Scientist: A valine in a loop of our target, a PaaI family thioesterase from an Alphaproteobacteria bacterium, sits among several side chains of the starting nanobody.

The target sequence is MTLQLPDGYSEIVMENPFLDLVGPIYGRDNEGRIEIGLYADDRHKNPGGVVHGGLLMTLVDNLMGATIHHTVGARYAATVSLNCDFLSATKPGEWISGIGEVTRHTRSMVFIRGDIKADDRLVMSATGIFKFLDKPTTR

The starting nanobody is EVQLVESGGGLVQAGGSLRLFCAASGFTFNAEYDAWLRQAPGKRREWVALIYGDGDIRYADSVKDRFTISRDNAKNTVSLQMNSLKPEDTAIYFCARRLGYVNILWGQGTQVTVSS

The two are predicted to dock like this:
Amino acid sequence: MTLQLPDGYSEIVMENPFLDLVGPIYGRDNEGRIEIGLYADDRHKNPGGVVHGGLLMTLVDNLMGATIHHTVGARYAATVSLNCDFLSATKPGEWISGIGEVTRHTRSMVFIRGDIKADDRLVMSATGIFKFLDKPTTR
Amino acid sequence: EVQLVESGGGLVQAGGSLRLFCAASGFTFNAEYDAWLRQAPGKRREWVALIYGDGDIRYADSVKDRFTISRDNAKNTVSLQMNSLKPEDTAIYFCARRLGYVNILWGQGTQVTVSS
């Protein structure tokens, strides 16, 4: 209701019950780069009252998947490895967003990095390895 | 500019049927999928049905076997046939067209109210 998104962001429609629990999640195309973000709120707190590290990992995993999808088209990829450095705490009320970059892809694998910020403060630096899929067999 | 406009909402008795329509005004490129979603009062928006560009269809478990999504390329419309309606189906229904990962067109929504 009082939520204001940075220019160009819109809600992402996803067939993903887990992301719906933590969402809404927003995205934009910033000069060819996918940015993904959300507003942290009380649902996202750990017992200490700051945003749970698992939420940041969820966001960066989704950011990386989105960046891969944008770069190589409508192909699905599964996470193989995700390494995260938690650099600063975050708290409810902050706009948490990130930018990803594919560093290399082969026929079957993608290597990618991503950074997450709370407003202008870098809070996570991550690298990932993903494996390409075609479609879920039950789709 | 392309807009999506929903129609067909209204009041219906439990057990009844409604058909929603989503019309695109203007040209769109090939969509990754078209979708219907709904938002009940006080709840988050949830997806209901998807139809992918290749024709694959997915439904949420709560509407499976009662709702049918379809697409009419000649009319540039996507529709949702809703049968055996229940009071818990009461919601604002939205259509969406996904053109890319972050490029999503949204409709304004149409109210569906199912009375017992």

Colleague: That is target Val13, surrounded by binder Tyr33, Leu37, Ile104 and Trp106, numbering sequentially along each chain. All structures and outcomes here are computed, so they describe predicted interface quality without support from measurement.

Scientist: With that nanobody as the template, what does A96G/Y101R in CDR3 do?

Colleague: The predicted effect is strongly negative. Tyr101 rests against target Ile12, Ala66 and His69 and hydrogen-bonds to Asn62, while binder Ala96 only grazes Val13. The mutant cannot be placed reliably, perhaps because a charge suits that partly nonpolar patch poorly.

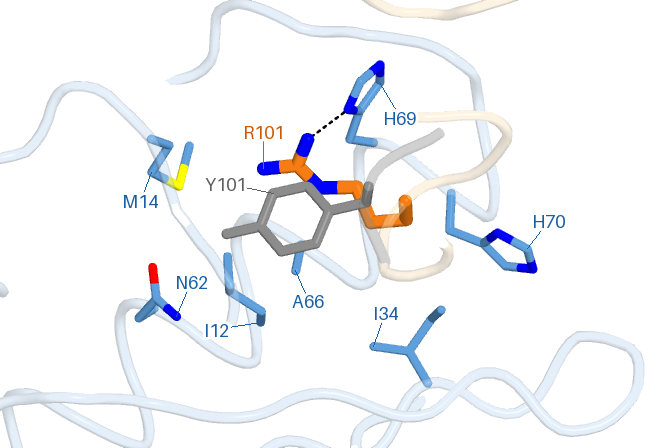
Y101R near target Ile12, Asn62, Ala66 and His69, with the old side chain gray, the new one orange and the target blue. Each close-up shows one of several predicted models, with close polar atoms joined by dashes; only those that persist from model to model count as bonds in the text.

Scientist: And D54L/Y101D?

Colleague: It is expected to hurt badly. It removes both the Tyr101 ring and the salt bridge from CDR2 Asp54 to target Lys135, and no dependable binding mode emerges.

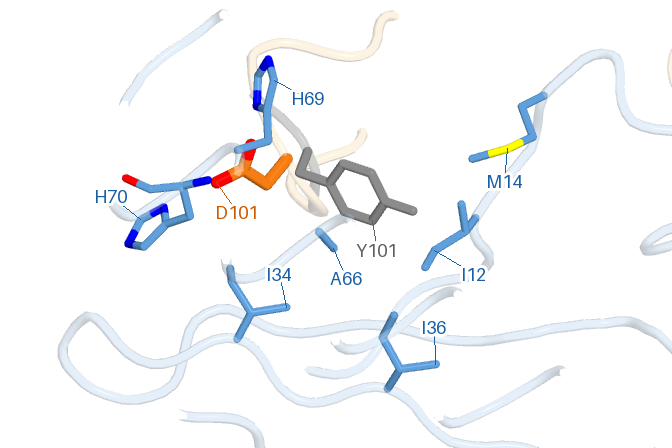
Y101D beside target Ile12, Ala66 and His69.

Scientist: What about Y52I/Y101S?

Colleague: Again the predicted effect is strongly negative. Isoleucine cannot make the hydrogen bond from CDR2 Tyr52 to target Glu15, and serine offers little packing surface. With the mutant's placement uncertain, either could matter.

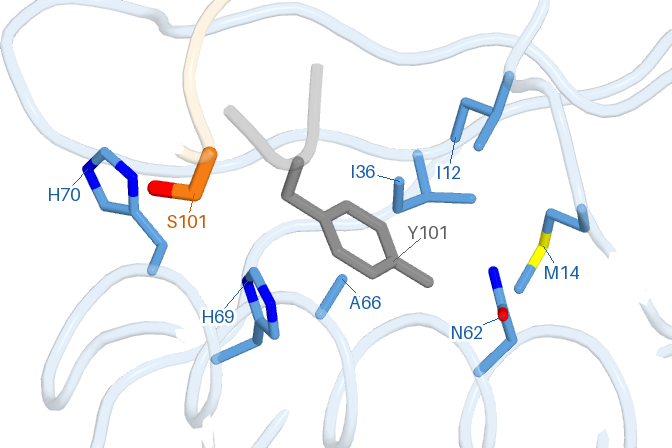
Y101S laid onto the template's pose, near target Asn62, Ala66 and His69.

Scientist: How does Y101L/V102Q fare?

Colleague: It is expected to hurt greatly. CDR3 Val102 lies on target strand residues Gly27, Arg28, Asp29 and Ile34. The mutant has no trustworthy pose; polar glutamine may fit there poorly, though the leucine could also be responsible.

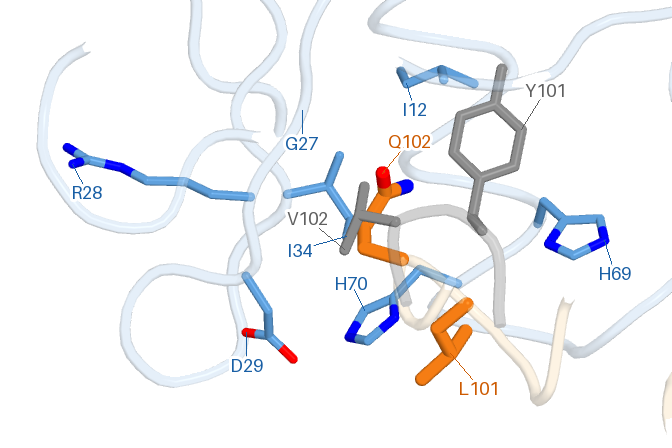
Y101L/V102Q laid onto the template's pose, near target Gly27, Arg28, Ile34 and His69.

Scientist: What happens with N30S/I104F?

Colleague: The predicted effect is positive, and this becomes the template. CDR1 position 30 has no stable contact either way. In CDR3, Phe104 covers target Ile12 and Val13 as isoleucine does, and its broader face may do so better. The gain comes even though Tyr33 loses its packing on Val13, and Tyr52 and Arg98 lose hydrogen bonds to the target.

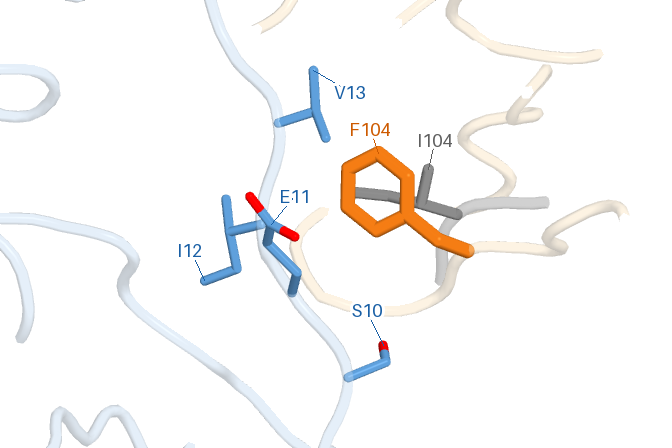
I104F beside target Ser10, Glu11, Ile12 and Val13.

Scientist: And R58Q/F104V?

Colleague: That pair is expected to hurt. CDR2 Arg58 forms a salt bridge with target Glu15, which neutral glutamine cannot, and valine offers Ile12 and Val13 less surface. These are inferences, since the new pose is unreliable.

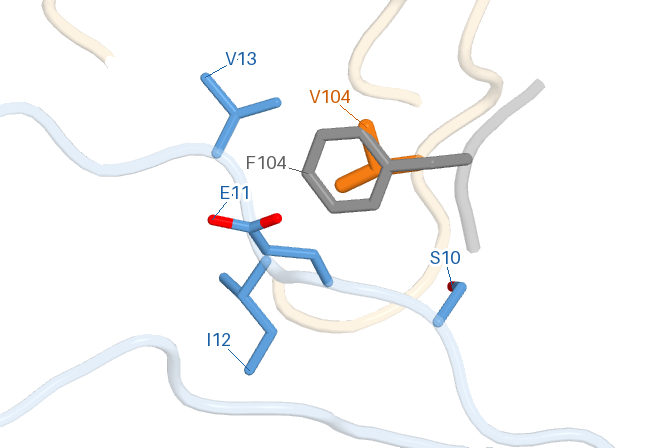
F104V beside target Ile12 and Val13.

Scientist: What of E32Y/Y33L/R58S?

Colleague: It is expected to help greatly, and all three mutations enter the template. In CDR1, Leu33 trades a hydrogen bond to the backbone of target Val13 for packing on that residue, and position 32, previously out of steady contact, brushes target Thr138 and Arg139. Ser58 replaces the Glu15 salt bridge with a hydrogen bond, and Tyr52 regains its own. Removing a positive charge near Arg139 may relieve repulsion, but no mutation earns the credit alone.

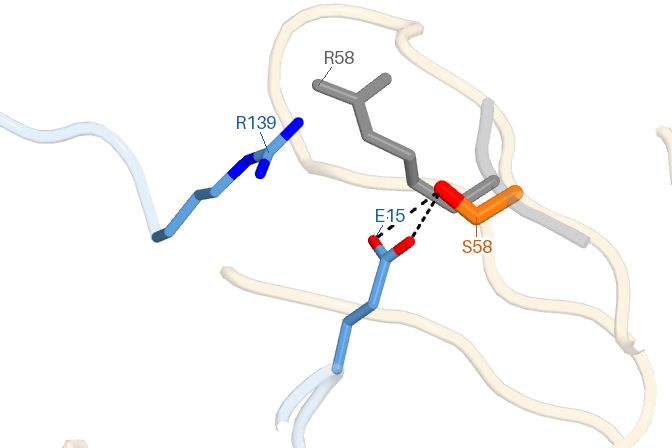
R58S with target Glu15 and Arg139.

Scientist: What does R98Q/Y101I do?

Colleague: Its predicted effect is positive, making it the new template. CDR3 position 98 gives up a faint touch on target Arg139. Ile101 keeps the helix contacts with Ala66 and His69 and adds His70. Binder Val102 shifts from target Asp29 to Ile36, and Phe104 and Trp106 gain hydrogen bonds to Ser10 and Glu11, although binder Asp56 loses a salt bridge to Arg139. CDR3 may simply seat better.

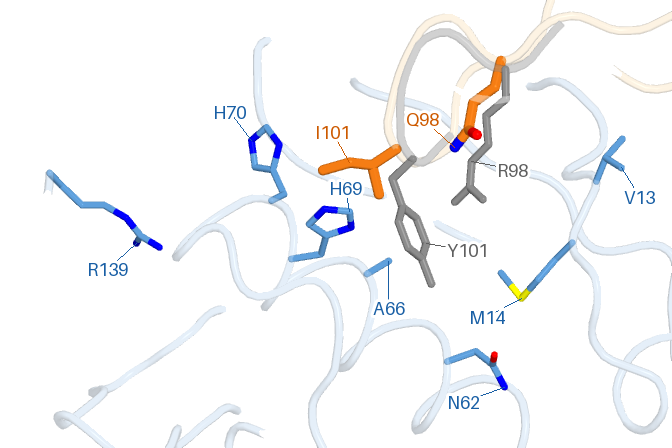
R98Q/Y101I with target Ala66, His69, His70 and Arg139.

Scientist: And L33G/S58I?

Colleague: The predicted effect is negative. Glycine gives up leucine's packing on target Val13. Ile58 touches Glu15 but has no hydroxyl to offer it, and the Tyr52 hydrogen bond goes too.

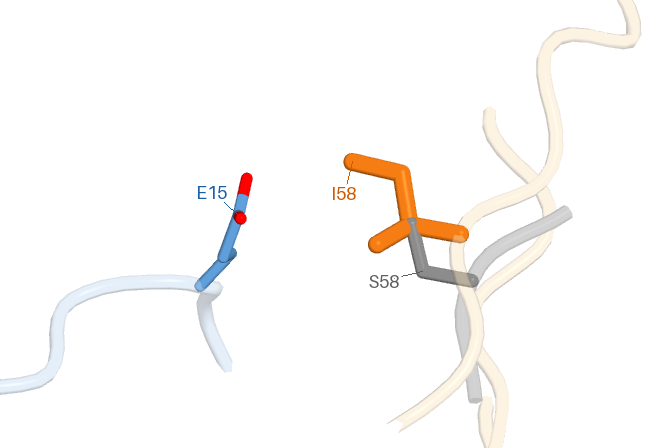
S58I beside target Glu15.

Scientist: How about F29V/S58A?

Colleague: The predicted effect is about neutral, so the template stays. CDR1 position 29 has no lasting contact in either form. Ala58 only skims target Glu15, suggesting serine's hydrogen bond is dispensable. Binder Arg44 also loses its bond to the backbone of target Asp20.

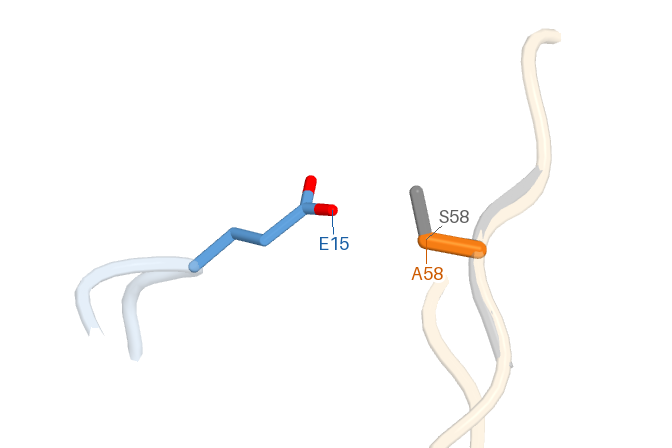
S58A beside target Glu15.

Scientist: What comes of Y52Q/F104E?

Colleague: It is expected to hurt severely. No reliable complex emerges. Glutamate puts a charge where Phe104 covers nonpolar target Ile12 and Val13, which is probably costly, and the tyrosine that bonds to Glu15 is also gone.

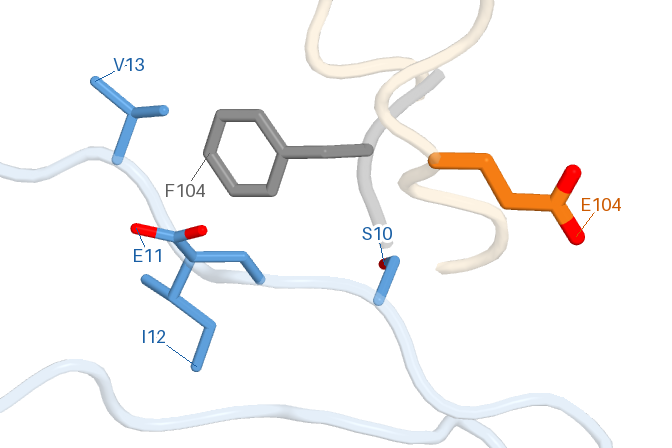
F104E laid onto the template's pose, beside target Ile12 and Val13.

Scientist: And L50H/A96V/I101H?

Colleague: A large negative effect is predicted. Polar histidines replace CDR2 Leu50, against target Glu15, and Ile101, against the helix, while valine adds bulk near Val13. Without a credible pose, the causes cannot be separated.

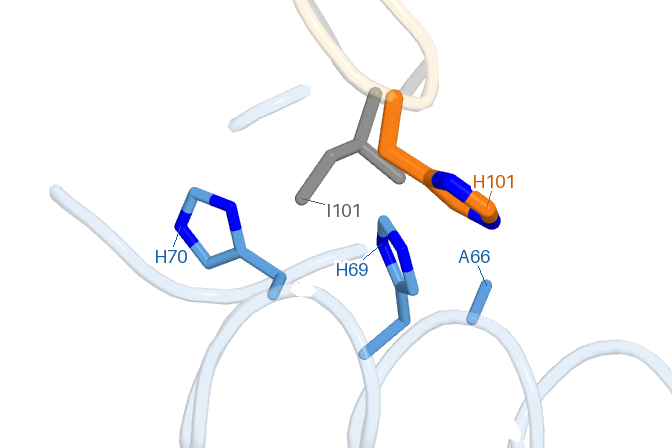
I101H with target Ala66, His69 and His70.

Scientist: What if I101Y/F104I restores the starting residues at those positions?

Colleague: That is expected to hurt a great deal. Tyr101 meets target Met14 and Ala66 but leaves His69 and His70. Ile104 keeps Ile12 but loses Val13 and the Ser10 hydrogen bond. Binder Leu33 and Leu50 now reach Met14, and Tyr52 loses its bond to Glu15, suggesting that the whole interface shifts.

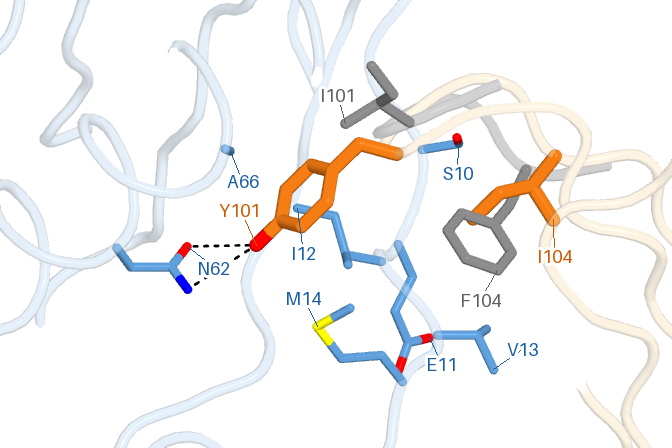
I101Y/F104I with target Ile12, Val13, Met14 and Ala66.

Scientist: How does A35L/N103T do?

Colleague: The predicted effect is strongly negative. CDR1 position 35 goes from grazing target Val13 to pressing on it, while Leu33 loses that contact. CDR3 position 103 stays marginal, near target Ser10 and now Asp29. Crowding is possible, but the contacts hardly explain so large a drop.

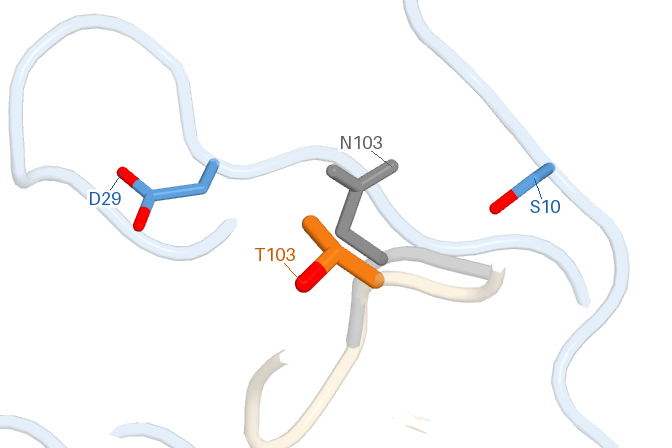
N103T with target Ser10 and Asp29.

Scientist: And Y52L/I101F?

Colleague: This mutant is expected to hurt badly. Its placement is uncertain, but leucine lacks the hydroxyl that bonds to target Glu15, and a ring may fit the helix less well than isoleucine.

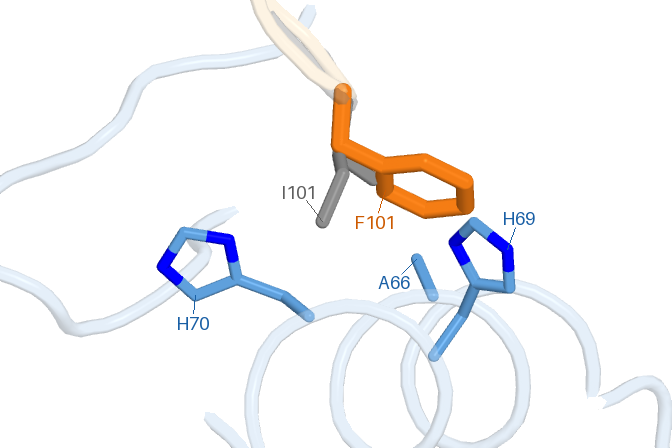
I101F with target Ala66, His69 and His70.

Scientist: What about Y52N/S58N?

Colleague: Here the predicted effect is negative. Both positions stop hydrogen-bonding to target Glu15: Asn52 has no stable contact, and Asn58 merely leans on it. Reach and geometry seem to matter beyond polarity.

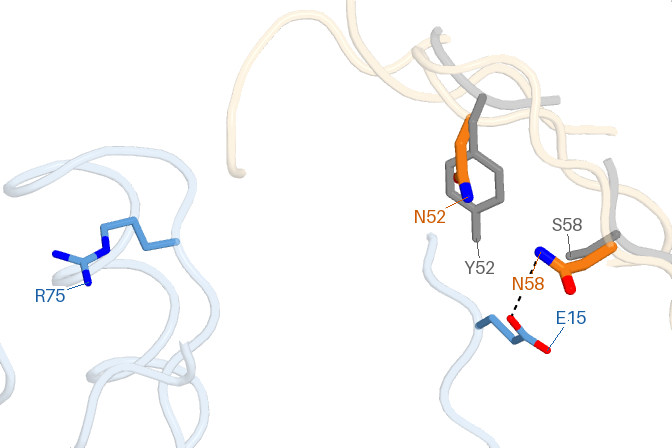
Y52N/S58N with target Glu15 and Arg75.

Scientist: And L33D/L50N/V102N?

Colleague: It is expected to hurt severely. Polar groups replace the nonpolar side chains lying on target Val13, Glu15 and the strands around Ile34 and Ile36. No convincing pose remains, plausibly because burying those groups is costly.

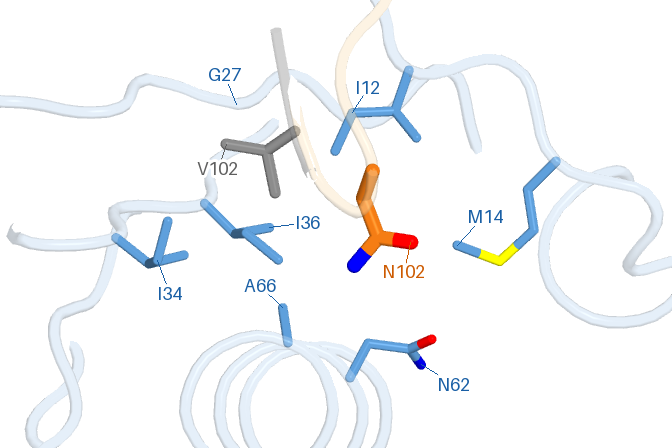
V102N laid onto the template's pose, near target Ile12, Gly27, Ile34 and Ile36.

Scientist: Which design is best overall?

Colleague: The template carrying N30S/E32Y/Y33L/R58S/R98Q/Y101I/I104F. It is predicted to be far better than the start, with a confidently modelled interface.

Its sequence is EVQLVESGGGLVQAGGSLRLFCAASGFTFSAYLDAWLRQAPGKRREWVALIYGDGDISYADSVKDRFTISRDNAKNTVSLQMNSLKPEDTAIYFCARQLGIVNFLWGQGTQVTVSS

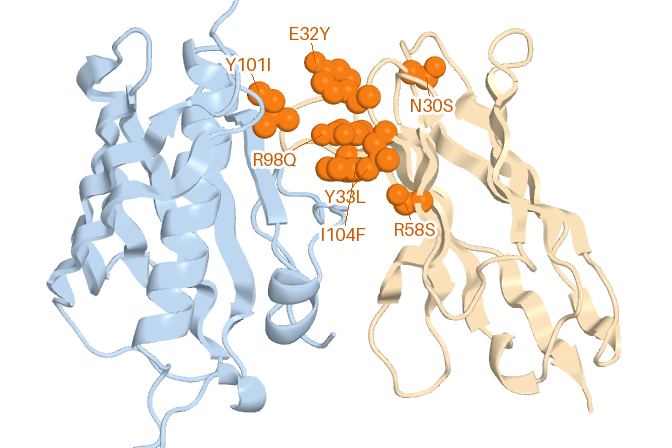
The whole final complex, with the target pale blue, the binder pale orange and side chains that differ from the start as orange spheres.

Scientist: So what does this target want from a binder?

Colleague: The predictions favor nonpolar cover for target Ile12 and Val13, supplied by binder Leu33 and Phe104 with framework Leu37 and Trp106. They favor branched nonpolar residues in CDR3, with Ile101 on the helix at Ala66, His69 and His70, and Val102 on the neighboring strands. Target Glu15 is flanked by binder Trp47 and Leu50 and accepts hydrogen bonds from Tyr52 and Ser58, though alanine seems tolerated at 58. Framework Arg45 pairs with target Glu11.

They disfavor charged or polar replacements at binder positions 101, 102 and 104, smaller residues at 33 or 104, replacing Tyr52, and possibly extra bulk at 35. Since every mutant combines mutations, each single-position preference remains an inference.